# A minibinder at the edge of ribosomal protein bS16

The starting design is an 80-residue minibinder that lays its single strand alongside a strand of its target, bacterial small ribosomal subunit protein bS16. All structures and binding effects described here come from computation, not experiment.

Target sequence: MAVRLRLTRTGKKKQPQYRIVAADARTPRDGRFLEILGWYQPRQEPSSFSIDLAKAESWIAKGATPSERVAKLLELARAQAAE

Starting design: PSAAEQLAAIIRLIKQLRRMVEEGASVQAFANVLAEALRRTRYANLSKRQKRELKRELRKLRREMQKKYGVVIVIYFPDQ

Backbone model:
């Protein structure tokens, strides 16, 4: 089973919101997921995201691959956690 | 609503979030309340002093969530 860390769209209308999830790569992007890792709200002021970094790193250690957008969020989260 | 009323409401939501952490609420429930709090903040309407006070309270919350749950919260304020 190939696991991806990716964003799934929630929220409706003009205010996109995303879950950060671990999901089977074969599942449609907005379908079932294995675990919720966080939230991302790019279009709010202030914009924000949260991520369970420990769970995300655990999935990666097991071979999960983050999408490009999730990889960027992980980079930012790791930097803030190290501060 | 006035800037003072907005700040008071935001502080109440932050205190609610801290209680949720203390009581062991799910990370998903916490994230939903935080998202609502940030949406209601109307950050541009706050004075510089009020923005600093809000950032101080959010920094405390951020540290607590990271310590207790390993959850990292990143917030991008437009004046940075």
């Amino acid at each position: 089973m190939a696991v991806r860390l990716r964003l799934t769209r929630t929220g409706k209308k003009k205010q996109p919101q995303y879950r950060i999830v671990a999901a089977d790569a074969r599942t449609p992007r907005d379908g079932r997921f294995l675990e919720i890792l966080g939230w991302y709200q790019p279009r709010q002021e202030p914009s924000s995201f949260s991520i369970d970094l420990a769970k995300a790193e655990s999935w990666i250690a097991k071979g999960a691959t983050p999408s490009e957008r999730v990889a960027k969020l992980l980079e930012l989260a790791r930097a803030q956690a190290a501060e | 609503p006035s800037a003072a009323e907005q700040l008071a409401a935001i502080i109440r939501l932050i205190k609610q979030l801290r209680r949720m952490v203390e009581e062991g609420a799910s990370v998903q429930a916490f994230a939903n309340v935080l998202a609502e709090a940030l949406r209601r903040t109307r950050y541009a309407n706050l004075s510089k002093r009020q923005k600093r006070e809000l950032k101080r309270e959010l920094r405390k919350l951020r540290r607590e969530m990271q310590k207790k749950y390993g959850v990292v919260i990143v917030i991008y304020f437009p004046d940075q």

The binder's Val72, Val74 and Tyr76 form backbone hydrogen bonds with the target's Ile51, Phe49 and Ser47, respectively. Two helices flank this pairing. The binder's second helix rests against target Ile36, Trp39 and Pro46, while its third reaches target Gln80 and Ala81. Each mutant is made from, and compared with, the current lead, which is initially this design. Mutations are always in the binder.

## The paired strand

The first mutant combines Val72 to Tyr, Ile73 to Val and Tyr76 to Asn, and computed binding goes down. In the lead, Val72 nestles among target Leu53, Ala77 and Gln80, and Tyr76 lies against target Phe49. Crowding at one site or lost nonpolar contact at the other could be responsible, but the mutant cannot be placed reliably.

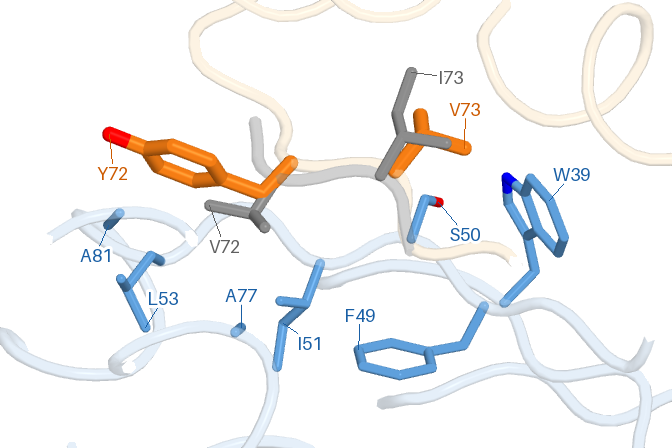
Val72 to Tyr and Ile73 to Val, with old side chains gray, new ones orange and target residues, including Ile51, Leu53 and Ala77, blue. Only one of the repeated predictions is pictured each time, with dashes for its possible hydrogen bonds; the description keeps to bonds found in a majority of the models.

Changing Val72 to Met, Ile73 to Lys and Tyr76 to Phe is predicted to diminish binding greatly. All three original residues hydrogen-bond to the target through their backbones. New side chains could in principle preserve those bonds, but no dependable binding arrangement emerges, and no single mutation can be blamed.

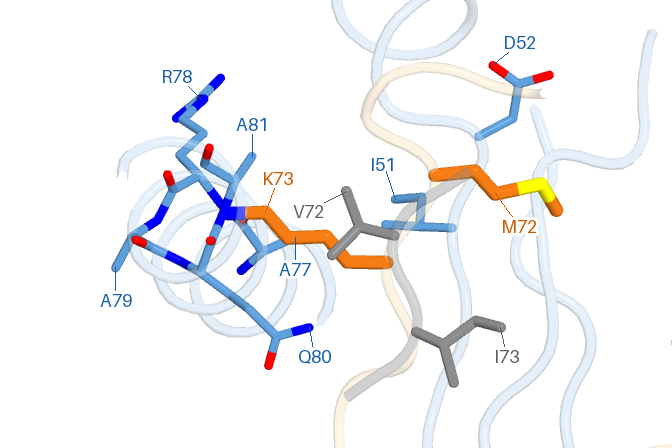
Val72 to Met and Ile73 to Lys, overlaid on the lead's pose near target Ile51, Ala77 and Gln80.

With Leu38 to Glu, Ile73 to Phe and Phe77 to Ile, the design scores far below the lead. Leu38 originally grazes target Glu45, Pro46 and Ser48, while Phe77 rests on that proline. A negative charge near target Glu45 may be repelled, though the mutant's position is too uncertain to tell.

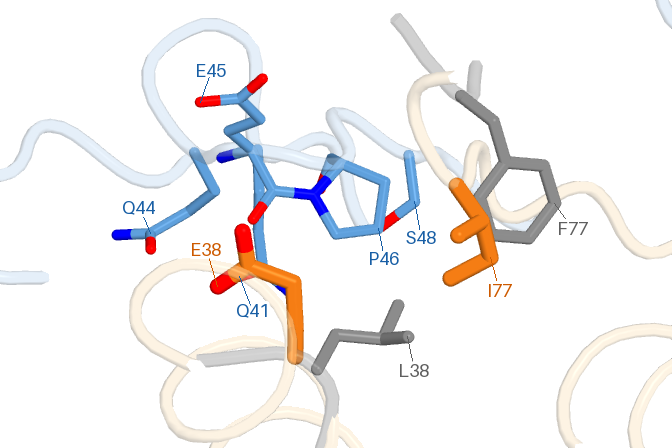
Leu38 to Glu and Phe77 to Ile, overlaid on the lead's pose beside target Glu45, Pro46 and Ser48.

## Around the target's Pro46 loop

Together, Ala31 to Ile, Asn32 to Met and Leu38 to Lys are predicted to be harmless. Ile31 keeps the contact with target Trp39, while Met32 has no steady partner. Lys38 hydrogen-bonds to target Gln41 and Ser48 and to the backbone of target Gln44 and Pro46. Elsewhere, binder Tyr43 and Gln66 lose contacts, perhaps cancelling those gains. The mutations are not kept.

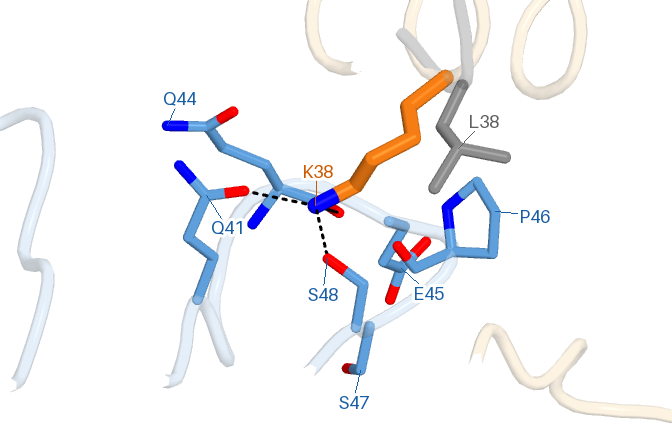
Leu38 to Lys near target Gln41, Gln44, Pro46 and Ser48, with the old binder overlaid on the new pose.

Ile75 to His, on its own, is predicted to be harmful. Histidine touches target Pro46 and Ser48 just as isoleucine does, while binder Tyr43 loses its contact with that proline and other contacts appear elsewhere. These exchanges do not clearly explain the decline.

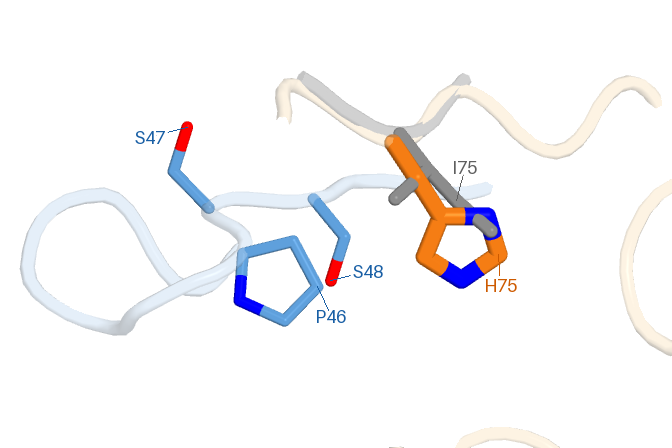
Ile75 to His beside target Pro46, Ser47 and Ser48.

## The start of the strand and the first two helices

Trimming Val72 to Ala is predicted to diminish binding. The mutant has no trustworthy placement, but alanine probably fills less of the space among target Leu53, Ala77 and Gln80. It also favors strand geometry less than the branched valine does.

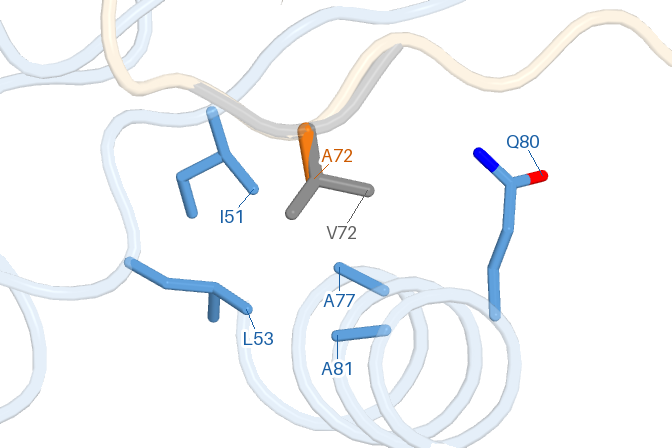
Val72 to Ala among target Ile51, Leu53, Ala77 and Gln80.

Glu22 to Lys leaves computed binding about the same. This position in the first helix has no lasting target contact with either side chain, which probably explains why reversing its charge matters so little. The lead keeps glutamate.

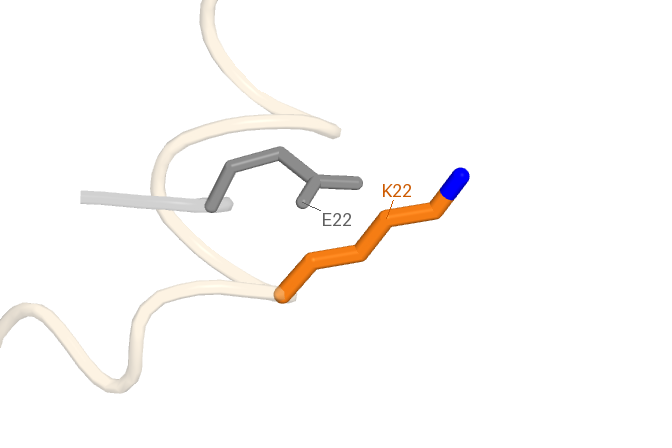
Glu22 to Lys, with no target residue close enough to draw.

Replacing Gln28 with Leu is predicted to be harmless. On the second helix, leucine retains the contact with target Ile36, adds one with target Leu37 and makes a backbone hydrogen bond to target Trp39. Binder Ala31 loses its contact with that tryptophan as binder Asn32 gains one. With no net benefit, the mutation is set aside.

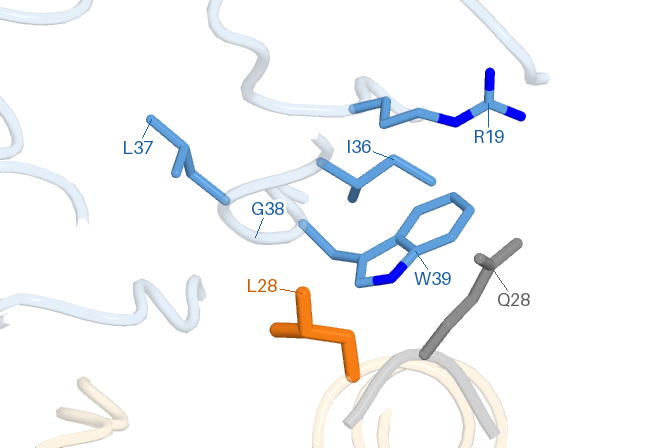
Gln28 to Leu near target Ile36, Leu37 and Trp39.

The Val71 to Ala mutant is predicted to bind worse. In the loop entering the strand, valine leans on target Asp52, whereas alanine only brushes target Ile51, Asp52 and Leu53. The backbone of binder Ile73 also loses its hydrogen bond to target Gln80, suggesting a looser fit at this end.

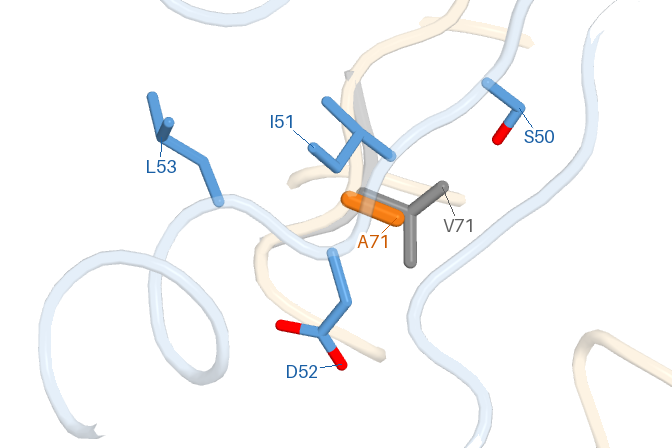
Val71 to Ala beside target Ile51, Asp52 and Leu53.

Gln28 to Val scores about level with the lead and is not adopted. Valine meets target Ile36 as glutamine does. Taken with the leucine result, this suggests a position that accepts either polar or nonpolar side chains.

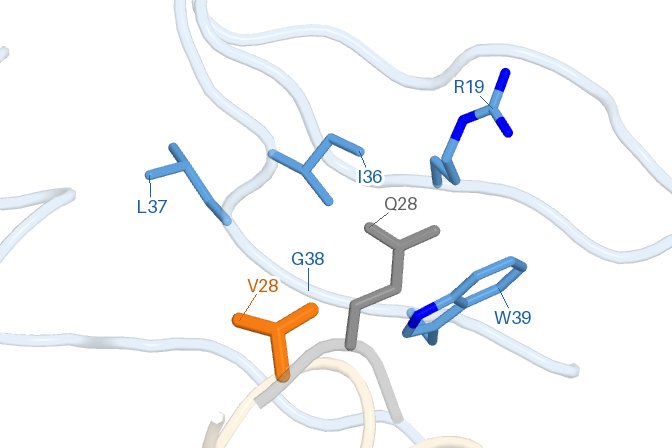
Gln28 to Val near target Ile36, Leu37 and Trp39.

## The strand and the target's helix

Combining Ile73 to Leu, Ile75 to His and Tyr76 to Ile is predicted to boost binding. Ile76 preserves the backbone bond to target Ser47 and the contact with target Phe49, and also reaches the target's own Leu76, in a helix. His75 stays against target Pro46 and Ser48, while Leu73 gives up the backbone bond to target Gln80.

Better nonpolar packing by Ile76 is a plausible cause, especially as His75 alone lowers computed binding, but no mutant isolates it. This design becomes the current lead, carrying all three mutations forward.

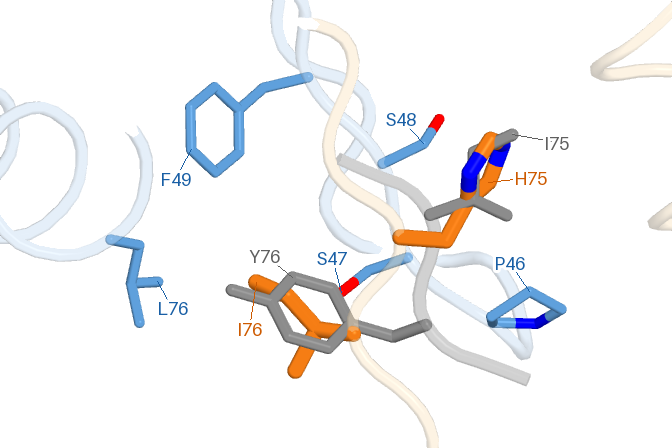
Tyr76 to Ile and Ile75 to His, with target Pro46, Ser48, Phe49 and Leu76.

Computed binding drops sharply with Gln66 to Met, Val72 to Tyr and Leu73 to His. In the lead, Gln66 touches target Ala81, Val72 fits against target Leu53 and Ala77, and Leu73 skims target Phe49 and Ser50. The mutant's contacts are uncertain. Tyrosine at 72 again accompanies a decline, consistent with limited room, though again it comes with other mutations.

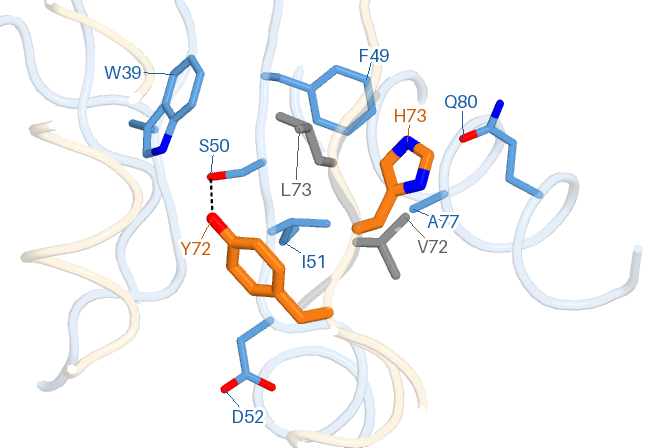
Val72 to Tyr and Leu73 to His near target Trp39, Ser50, Ile51 and Ala77.

## The third helix and its adjoining loop

A mutant carrying Asn32 to Ser, Arg62 to Tyr and Arg63 to Gly is predicted to bind far worse. The lead's Arg62 hydrogen-bonds to target Gln80 and forms a salt bridge with target Glu83, while Asn32 and Arg63 make little or no contact. Tyrosine cannot supply that charge, and glycine may destabilize the helix. Both explanations are tentative without a reliable model of the complex.

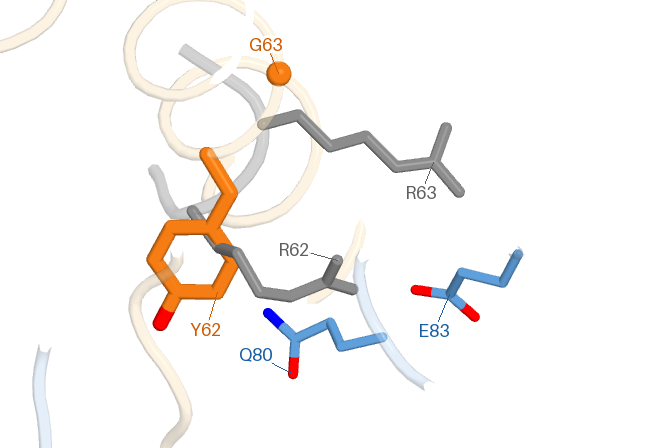
Arg62 to Tyr and Arg63 to Gly near target Gln80 and Glu83.

Arg62 to Met, alone, scores below the lead. Methionine still lies against target Gln80 but loses both the hydrogen bond to it and the salt bridge to target Glu83. This suggests that arginine's charged tip contributes something a long nonpolar chain cannot.

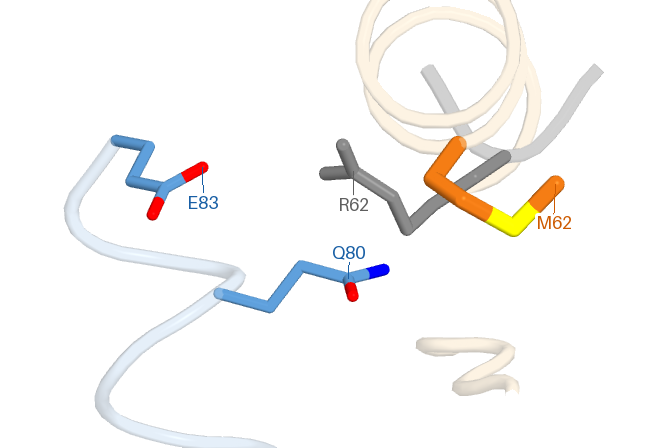
Arg62 to Met beside target Gln80 and Glu83.

Shortening Gln66 to Ser is predicted to be harmful. Glutamine reaches target Ala81, whereas serine holds no steady contact. It is probably too short to span the gap between the helices.

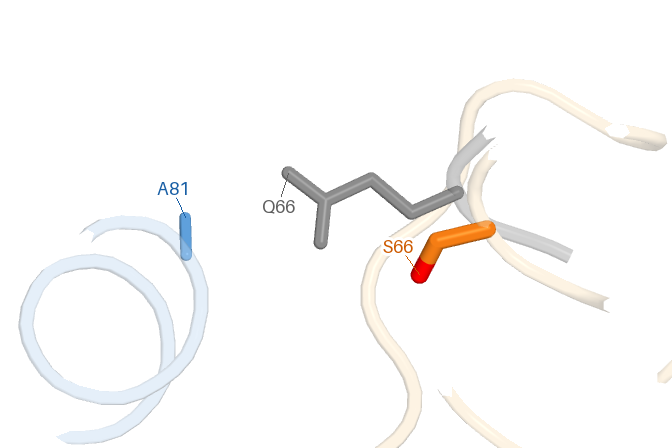
Gln66 to Ser near target Ala81.

With Val71 to Trp, computed binding goes down. Valine only grazes target Ser50, Ile51 and Asp52 in this lead, while tryptophan presses against them and reaches target Leu37 and Gly38. The added contacts do not explain the loss. Since alanine also lowers computed binding, this loop may prefer valine's intermediate size or its shape.

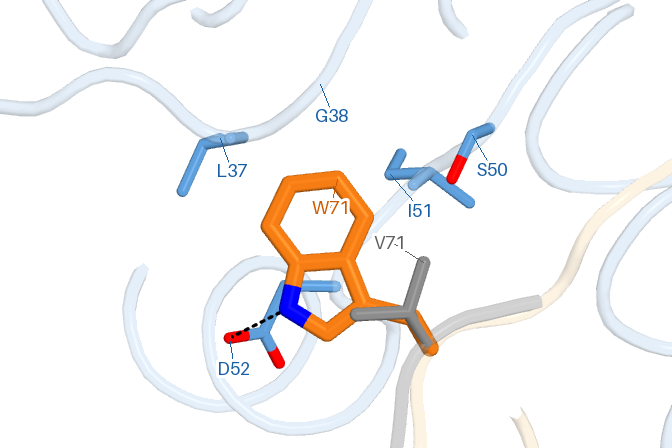
Val71 to Trp among target Leu37, Gly38, Ser50, Ile51 and Asp52.

Tyr69 to Lys is predicted to boost binding greatly. Neither side chain makes steady target contact from this spot at the end of the third helix, so direct contacts offer no explanation. Elsewhere, binder Gln28 gains a hydrogen bond to target Gln41, binder Tyr43 gains one to target Glu45, and binder Ala35 meets target Pro46. The effect may be indirect, through better seating of the second helix. This mutant becomes the current lead.

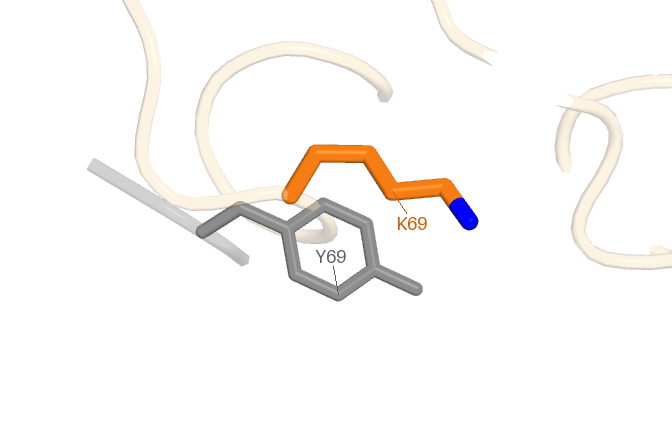
Tyr69 to Lys, with no target residue near enough to show.

## The Trp39 and Phe49 surfaces of the target

The Ala31 to Phe mutant scores far below the new lead. Alanine sits against target Trp39, and phenylalanine additionally touches target Gln41, Phe49 and Ser50. The binder shifts, however, losing the contacts just gained by its Gln28, Ala35 and Tyr43. Isoleucine here is tolerated in an earlier combination, so the trouble may be the bulk of the rigid ring.

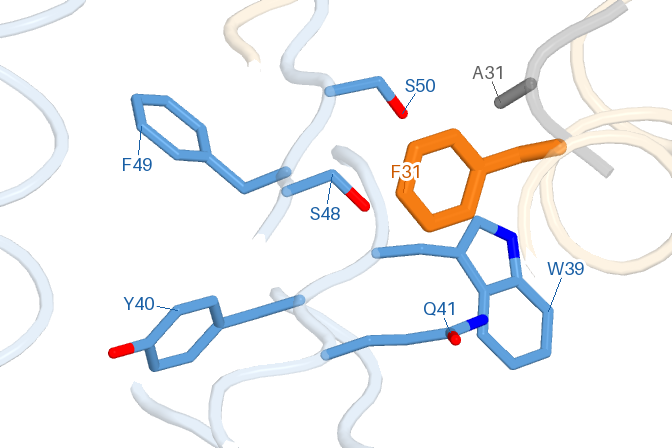
Ala31 to Phe near target Trp39, Gln41 and Phe49, with the old binder overlaid on the new pose.

Changing Val71 to Leu, Leu73 to Asp and Ile76 to Leu is predicted to be very harmful. In the lead, Val71 contacts target Ile51, Leu73 contacts target Trp39, and Ile76 meets target Phe49 and Leu76. Aspartate would bring charge to a nonpolar contact, and leucine favors strands less than isoleucine does. The mutant cannot be positioned with confidence, and these possibilities remain unseparated.

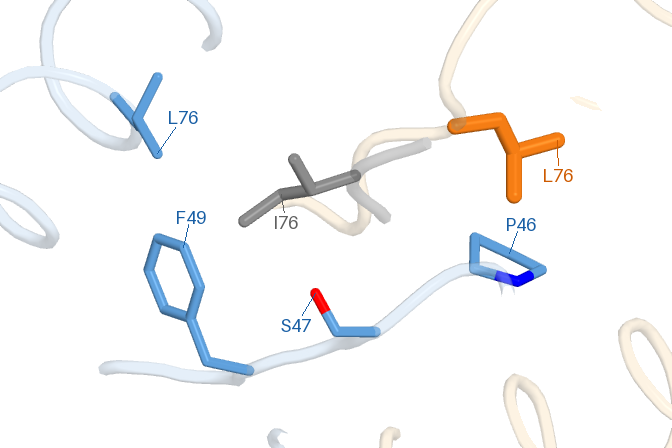
Binder Ile76 to Leu, overlaid on the lead's pose near target Ser47, Phe49 and Leu76.

## What the bS16 surface asks of a binder

The best design overall carries Tyr69 to Lys, Ile73 to Leu, Ile75 to His and Tyr76 to Ile. It is predicted to bind far better than the starting design, and its interface is modelled with confidence.

Final design: PSAAEQLAAIIRLIKQLRRMVEEGASVQAFANVLAEALRRTRYANLSKRQKRELKRELRKLRREMQKKKGVVLVHIFPDQ

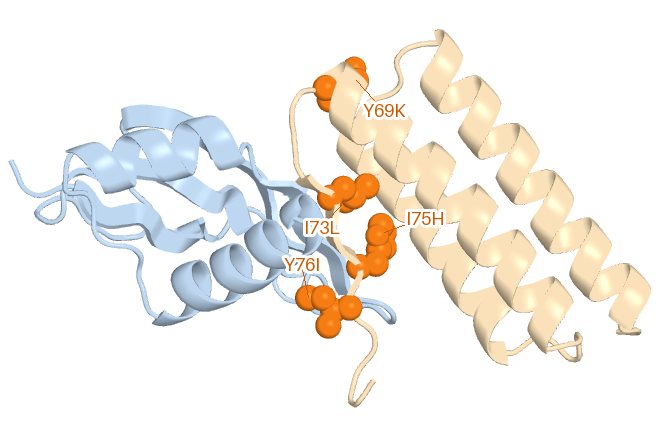
The final complex, with the target pale blue, the binder pale orange and side chains that differ from the start as orange spheres.

The predictions favor a strand whose positions 72, 74 and 76 pair with target Ile51, Phe49 and Ser47 and carry compact, branched nonpolar side chains: valine, valine and isoleucine. Ile76 is supported only together with Leu73 and His75, and Val74 is never varied. On the binder's third helix, they favor arginine at 62 for target Gln80 and Glu83, glutamine's reach at 66, and lysine over tyrosine at 69, despite its lack of direct contact. Valine is preferred at 71, while 22 and 28 tolerate the substitutions tried.

The predictions argue against alanine or tryptophan at binder position 71, alanine at 72, phenylalanine at 31 and loss of the charge at 62. Bulky residues at 72 and charged ones at 73 also look unfavorable, although that evidence comes only from combined mutations. Added contacts alone do not reliably raise computed binding, which appears to depend on keeping the strand paired and both flanking helices seated.